Student: The target is baseplate assembly protein W from Gammaproteobacteria: MKFTGMDCHNGRALSDSDHIRQSITDILMTPIGARVMRREYGSLLPNLIDQPQNPALRLKIMSACYMALLRWEPRIRLQTINYLRSDQGELSVEISGVNVQNDTQLLISIPVR

The starting minibinder has 66 residues: QNEVEKLKEMLKKEIKSFLKLLQNMIKEAKKSGSAEAYELLYEMIVAFVKHMVTKIAELRKFAKNQ

In silico complex, binder last:
């Protein structure tokens, strides 16, 4: 039987920054309306990654990430949001900011395709 | 009073971080040239302003109770 977030893969407890990284990933990859008890929880990001690539899409992704994290993850002070495509066609969202609790830098890369 | 000053400084940092992010998003919006891009920027600014108004109100309430 597995518990979410309680199964430390290397036998170590998650740090405060690791908890924030997990929260950010969960918020951004949860479609709004997917949770029965928290229907507003999540972001528009899952809906946006299926749309045609264009300059407006990049801005939509940046906006969706910012607005969701502003609401659901107050422990990070956001600095940058980048939508990146690798040479192999892989798509990711890169988020940087500061953990406001301990003033440490956070960098999170979320593969979306 | 010292705690109030810390909270003010945190709010200033949040504003500075938002303005830097907004500058980057304005650059992206200019590249696209679409009216939709500028509507998205407006919505982000409104969301941030509402967020800051709430935090400033909390700061003022906290300062009165000291």
């Amino acid at each position: 039987m597995k518990f979410t977030g309680m199964d430390c893969h290397n036998g170590r407890a998650l740090s405060d920054s690791d908890h924030i990284r997990q929260s950010i990933t969960d918020i951004l990859m949860t479609p709004i309306g997917a949770r029965v008890m928290r229907r507003e929880y999540g972001s528009l990001l899952p809906n946006l990654i299926d749309q045609p690539q264009n300059p407006a899409l990049r801005l939509k992704i940046m906006s969706a990430c910012y607005m969701a994290l502003l609401r659901w993850e107050p422990r990070i002070r956001l600095q940058t949001i980048n939508y990146l495509r690798s040479d192999q066609g892989e798509l990711s969202v890169e988020i940087s900011g500061v953990n406001v609790q301990n003033d440490t830098q956070l960098l999170i890369s979320i593969p979306v395709r | 009073q010292n705690e109030v000053e810390k909270l003010k400084e945190m709010l200033k940092k949040e504003i500075k971080s938002f303005l830097k992010l907004l500058q980057n998003m304005i650059k992206e919006a200019k590249k696209s040239g679409s009216a939709e891009a500028y509507e998205l920027l407006y919505e982000m600014i409104v969301a941030f302003v509402k967020h800051m108004v709430t935090k400033i109100a909390e700061l003022r309430k906290f300062a009165k109770n000291q």

Where do they meet?

Tutor: The site is a helical stretch of the target from A56 to L70, with P55 in a nearby loop and a strand carrying R77 to I81. Binder helix 1 reaches from the strand to the loop, while helix 2 lies against the helical stretch. All structures and binding effects here come from computed models of the complex, not from measurements.

Student: The first design makes the replacements A29G and A37Q, one in each binder helix. Both alanines only graze target L59. What happens?

Tutor: Predicted stability is about the same, so the parent sequence, the best so far, stays. Both new residues still just graze L59, which may explain the small effect.

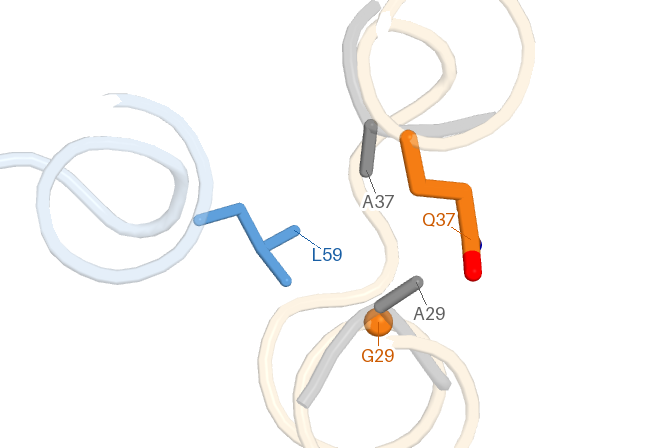
Binder A29G and A37Q near target L59, with old side chains gray, new ones orange and target residues blue. Throughout, dashed lines are the polar contacts of just the one model drawn; the text counts only contacts that most of the models share.

Student: What about S17R with E36L? Binder S17 hydrogen-bonds to target R77, and binder E36 forms a salt bridge with target K60.

Tutor: The pair is predicted to destabilize the complex greatly, and the binder cannot be placed reliably. Arginine may repel R77, and leucine cannot form the salt bridge, but either could be responsible.

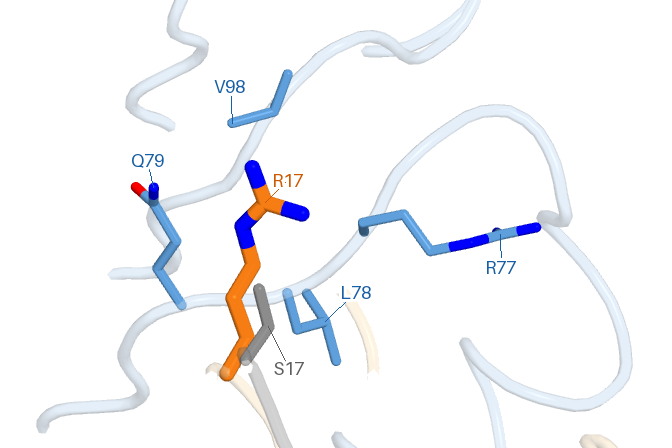
Binder S17R beside target R77, L78, Q79 and V98.

Student: And E14Q, where the helix 1 glutamate brushes target L70 and R77?

Tutor: Little change is predicted. Glutamine brushes the same residues, suggesting that the charge matters little here. It is not kept.

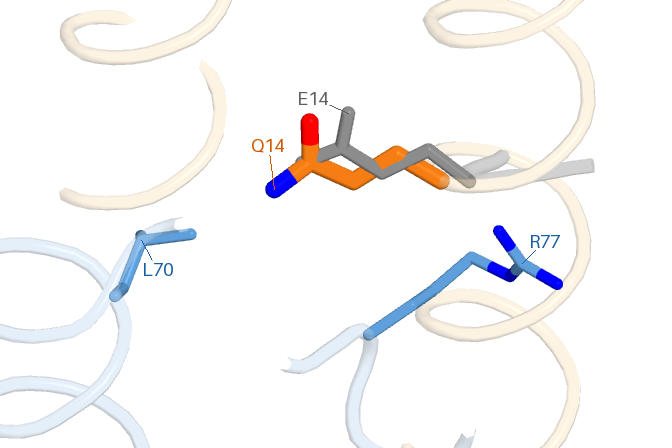
Binder E14Q with target L70 and R77.

Student: E43D shortens a helix 2 side chain that hardly reaches target M67. Does that matter?

Tutor: The modelled complex is about as stable as before, and the parent sequence stays. Aspartate keeps both the charge and the marginal contact.

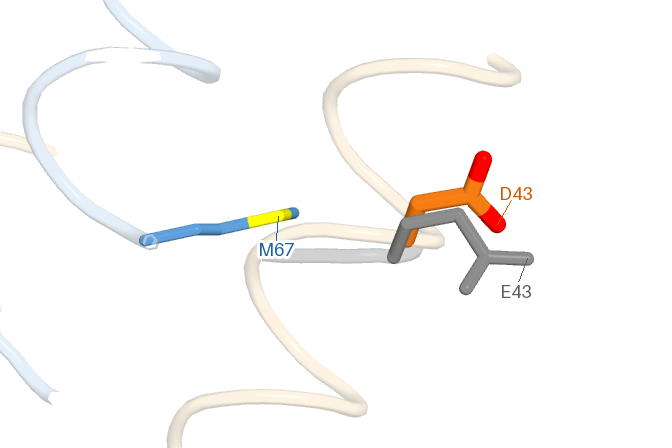
Binder E43D near target M67.

Student: What does K13W do? That helix 1 lysine rests against target R77.

Tutor: It is predicted to destabilize the complex severely, leaving no dependable binding arrangement. Tryptophan can stack on arginine, but its rigid bulk may fit poorly here.

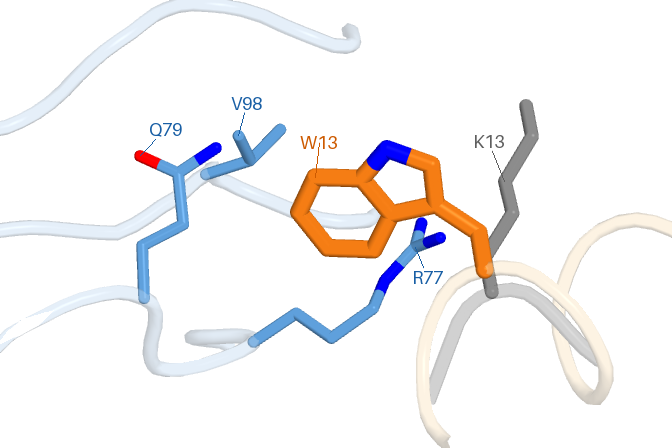
Binder K13W with target R77, Q79 and V98.

Student: And K13N with S17F, where both original residues contact target R77?

Tutor: A large destabilization is predicted. Binder N13 scarcely reaches R77, and binder F17 lies against target Q79, unable to make serine's hydrogen bond. Binder L21 also loses target T80 and I81, and binder E28 loses its salt bridge to target R58. Together the replacements may unsettle helix 1.

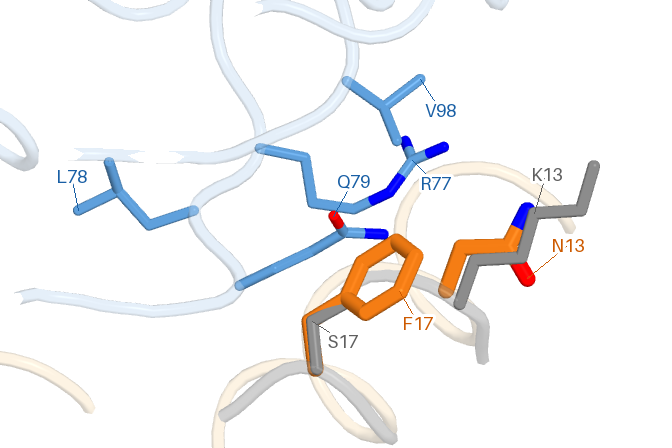
Binder S17F and K13N beside target R77, L78, Q79 and V98.

Student: Next come K13L and L40I. The lysine touches target R77, and the helix 2 leucine touches target L59 and K60.

Tutor: This design is predicted to stabilize the complex and becomes the parent sequence. Both new residues keep those partners. Binder L41 gains target L59 and binder F48 gains target Y66, although binder M44 loses target M67. Nonpolar packing may improve overall, but neither replacement can take the credit alone.

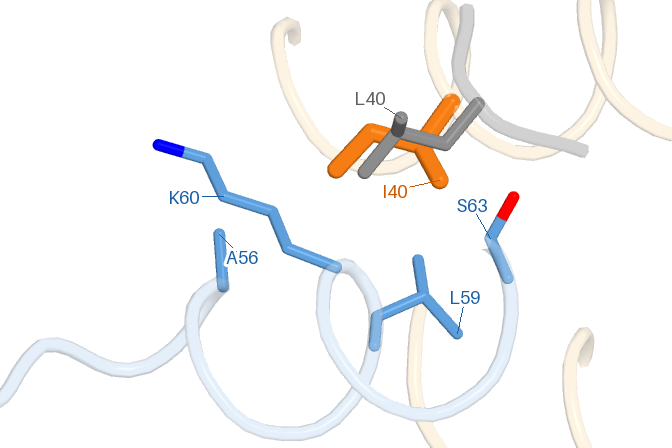
Binder L40I among target A56, L59, K60 and S63.

Student: From that parent sequence, what does F18M do? The helix 1 phenylalanine lies against target Y66.

Tutor: It is predicted to destabilize the complex greatly, even though methionine still touches Y66. A flat aromatic ring probably suits the tyrosine better than a flexible chain does.

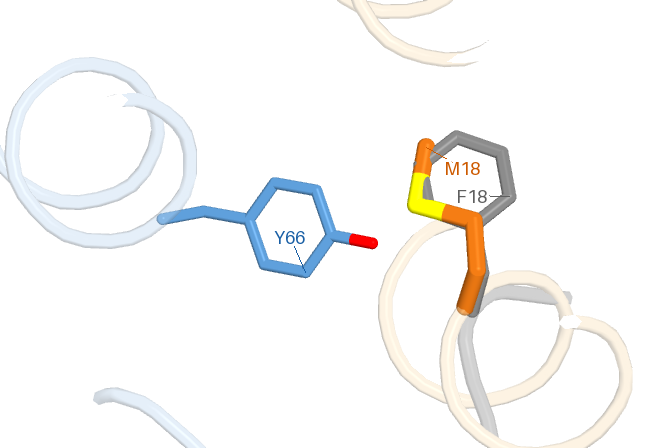
Binder F18M beside target Y66.

Student: How about E14G with A37N? The glutamate skims target L70 and R77, and the alanine skims target L59.

Tutor: Together they are predicted to destabilize the complex. Asparagine meets L59 more fully, while glycine only brushes R77. Both are poor helix formers, which may outweigh the added contact.

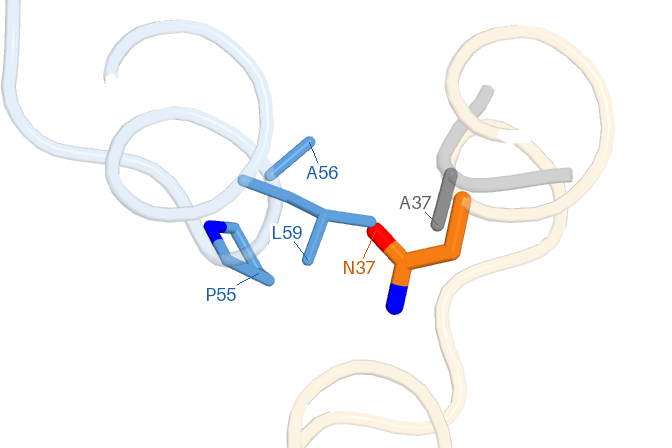
Binder A37N near target P55, A56 and L59.

Student: And M44H? This helix 2 methionine sits against target S63 and Y66.

Tutor: The prediction is a less stable complex. Histidine keeps both partners, hydrogen-bonds to S63 and reaches target M67, but the binder loses packing against target P55, R58 and K60. A polar ring here may shift how the binder sits.

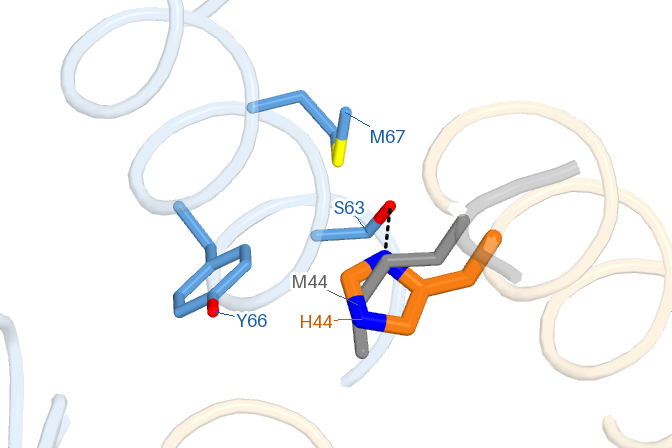
Binder M44H with target S63, Y66 and M67.

Student: What about L13P with E36K? The leucine contacts target R77, and the glutamate pairs with target K60.

Tutor: These are predicted to destabilize the complex sharply. Proline still touches R77, but the new lysine finds no lasting partner. Repulsion from K60 and distortion of the helix by proline are both plausible causes.

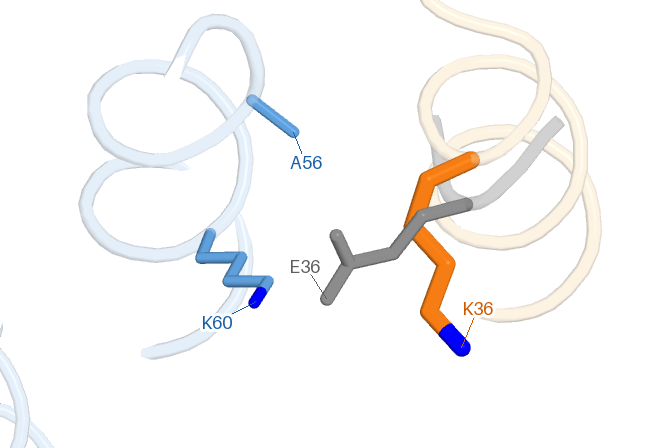
Binder E36K near target A56 and K60.

Student: And L13W with A37L, where the old leucine lies on target R77 and the alanine grazes target L59?

Tutor: Predicted stability falls steeply. Tryptophan touches target R77 and Q79, and the new leucine touches target A56 and L59. However, binder S32 loses target P55 and binder L41 loses target L59, so the added bulk may displace existing packing.

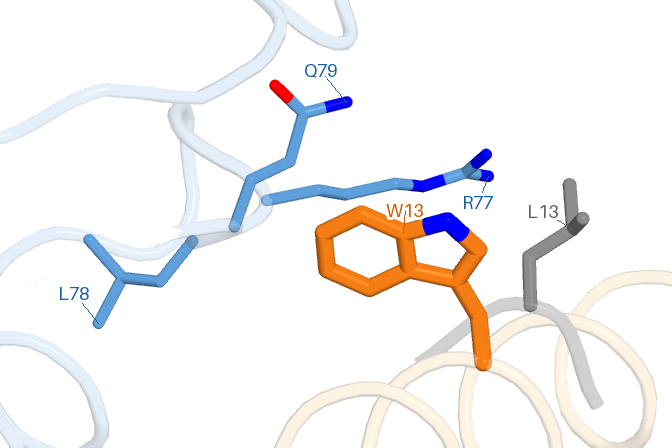
Binder L13W beside target R77, L78 and Q79.

Student: What does S32I do? That helix 1 serine touches P55 in the target loop.

Tutor: It is predicted to stabilize the complex, and it joins K13L and L40I in the parent sequence. Isoleucine spans target P55 and L59, nonpolar neighbours that probably suit it better than serine. Binder E28 also gains target L59 and binder E36 gains target A56, though binder L41 loses its contact with L59.

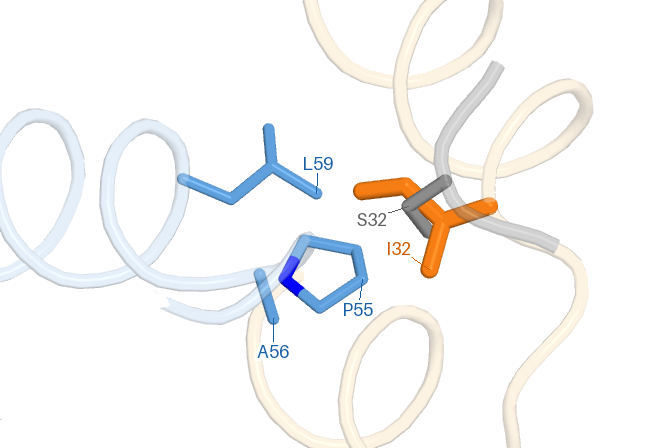
Binder S32I with target P55, A56 and L59.

Student: Now take M25F with I32T. The helix 1 methionine contacts target L59, M62 and S63, and the isoleucine contacts target P55 and L59.

Tutor: The combination is predicted to destabilize the complex. Phenylalanine keeps methionine's partners and adds target I81, but threonine holds only P55. Losing nonpolar contact at binder position 32 may be the cost, though this design alone cannot show that.

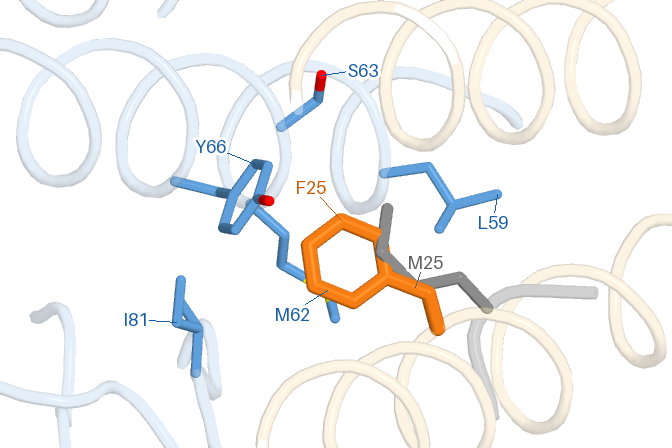
Binder M25F among target L59, M62, S63, Y66 and I81.

Student: And A47L, where the helix 2 alanine rests on target M67?

Tutor: Destabilization is predicted. Leucine touches the same residue, so the contacts offer no explanation, although space may be tight.

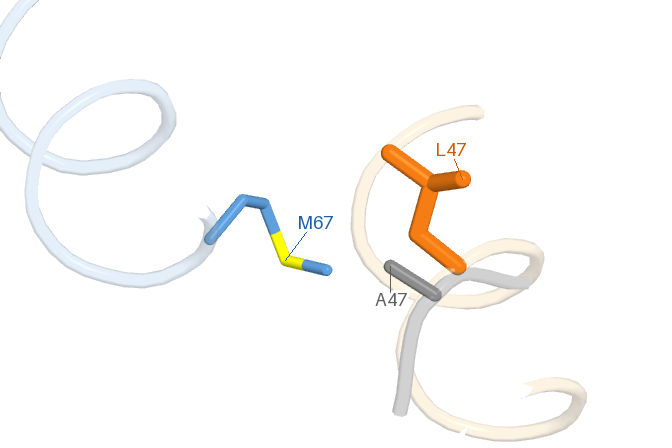
Binder A47L beside target M67.

Student: What about K20I with M25F? The lysine has no consistent target partner, while the methionine meets target L59, M62 and S63.

Tutor: This pair is predicted to destabilize the complex. Isoleucine only skims target Q79, and phenylalanine keeps the old partners. Binder M44 loses target S63, and binder F48 loses target Y66. A largely exposed isoleucine may be a poor trade for lysine.

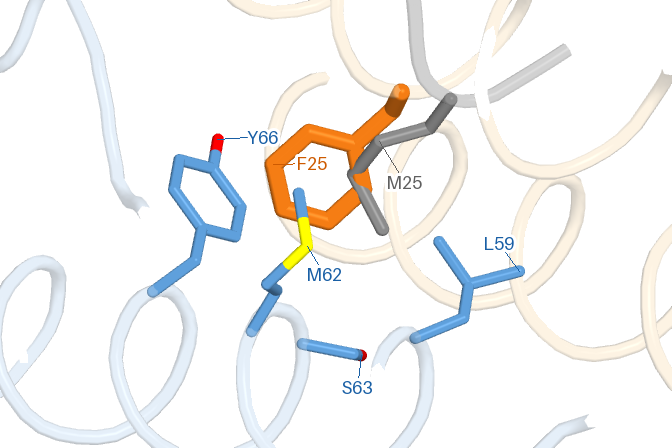
Binder M25F with target L59, M62, S63 and Y66.

Student: A29I enlarges an alanine that just reaches target L59. What follows?

Tutor: The modelled complex is destabilized. Isoleucine settles against L59, but binder E28 loses both that residue and its salt bridge to target R58, and binder M25 loses target S63. The larger side chain probably crowds its neighbours.

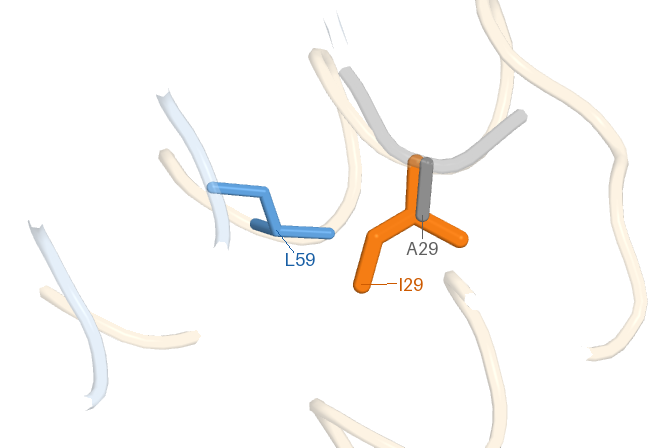
Binder A29I beside target L59.

Student: And M44V, at the methionine lying on target S63 and Y66?

Tutor: Predicted stability is essentially unchanged, so the parent sequence stays. Valine keeps both contacts, suggesting that a smaller nonpolar residue is enough where histidine fares worse.

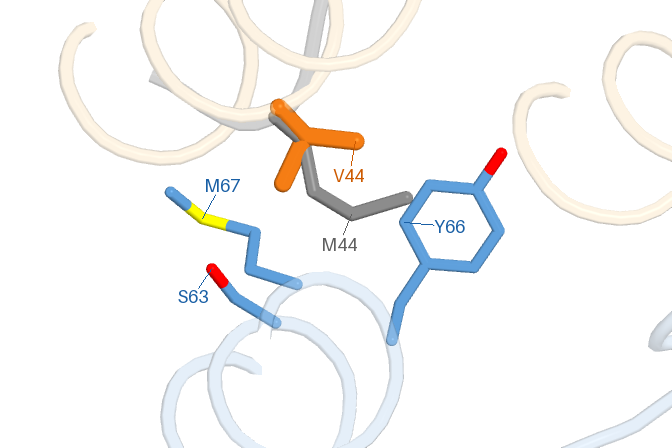
Binder M44V with target S63, Y66 and M67.

Student: What does M25F do alone, at the methionine touching target L59, M62 and S63?

Tutor: It is predicted to leave stability about the same and is not kept. Phenylalanine holds the same partners. This suggests that I32T and K20I account for the earlier losses, either by themselves or in combination with it.

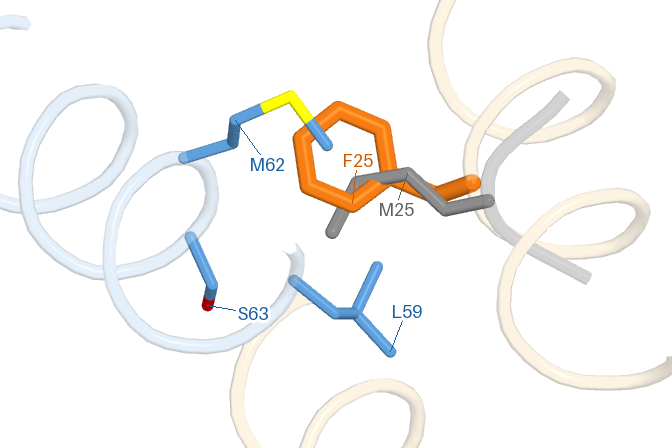
Binder M25F beside target L59, M62 and S63.

Student: Which design is best overall?

Tutor: The one carrying K13L, S32I and L40I: QNEVEKLKEMLKLEIKSFLKLLQNMIKEAKKIGSAEAYEILYEMIVAFVKHMVTKIAELRKFAKNQ

Its complex is predicted to be far more stable than the starting one, and its interface is modelled with confidence.

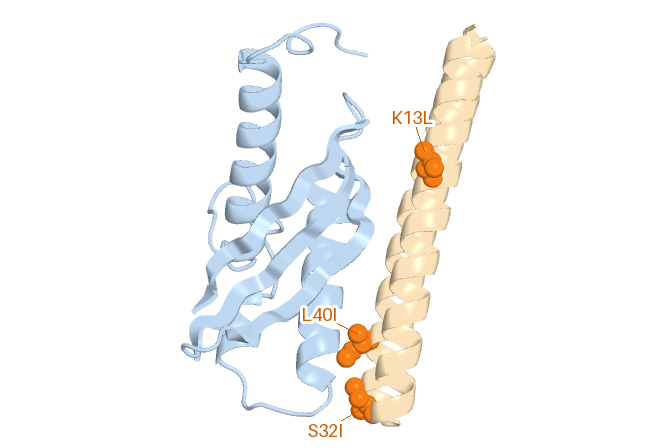
The whole final complex, with the target pale blue, the binder pale orange and the side chains from K13L, S32I and L40I as orange spheres.

Student: So what does this target want from a binder?

Tutor: The predictions favor nonpolar cover around target P55 and L59, supplied by binder M25, I32 and I40, with the clearest evidence for I32. At target Y66 they favor an aromatic ring at binder position 18. Binder position 25 accepts methionine or phenylalanine, and position 44 accepts methionine or valine. Binder F48 and H51 cover target L70, and binder M10 touches target V100, though no replacement tests these.

Near the target's positive charges, the favored design keeps binder E28 and E36 paired with target R58 and K60, and sets binder L13 and a small S17 against target R77. Support for these choices comes mostly from contacts and paired replacements.

In the binder, the predictions argue against tryptophan at 13, histidine at 44 and bulky residues at 29 or 47. More tentatively, they also disfavor enlarging S17, removing the negative charge at 36 and putting proline into helix 1. Added contacts often come without any predicted gain, especially when established ones are lost.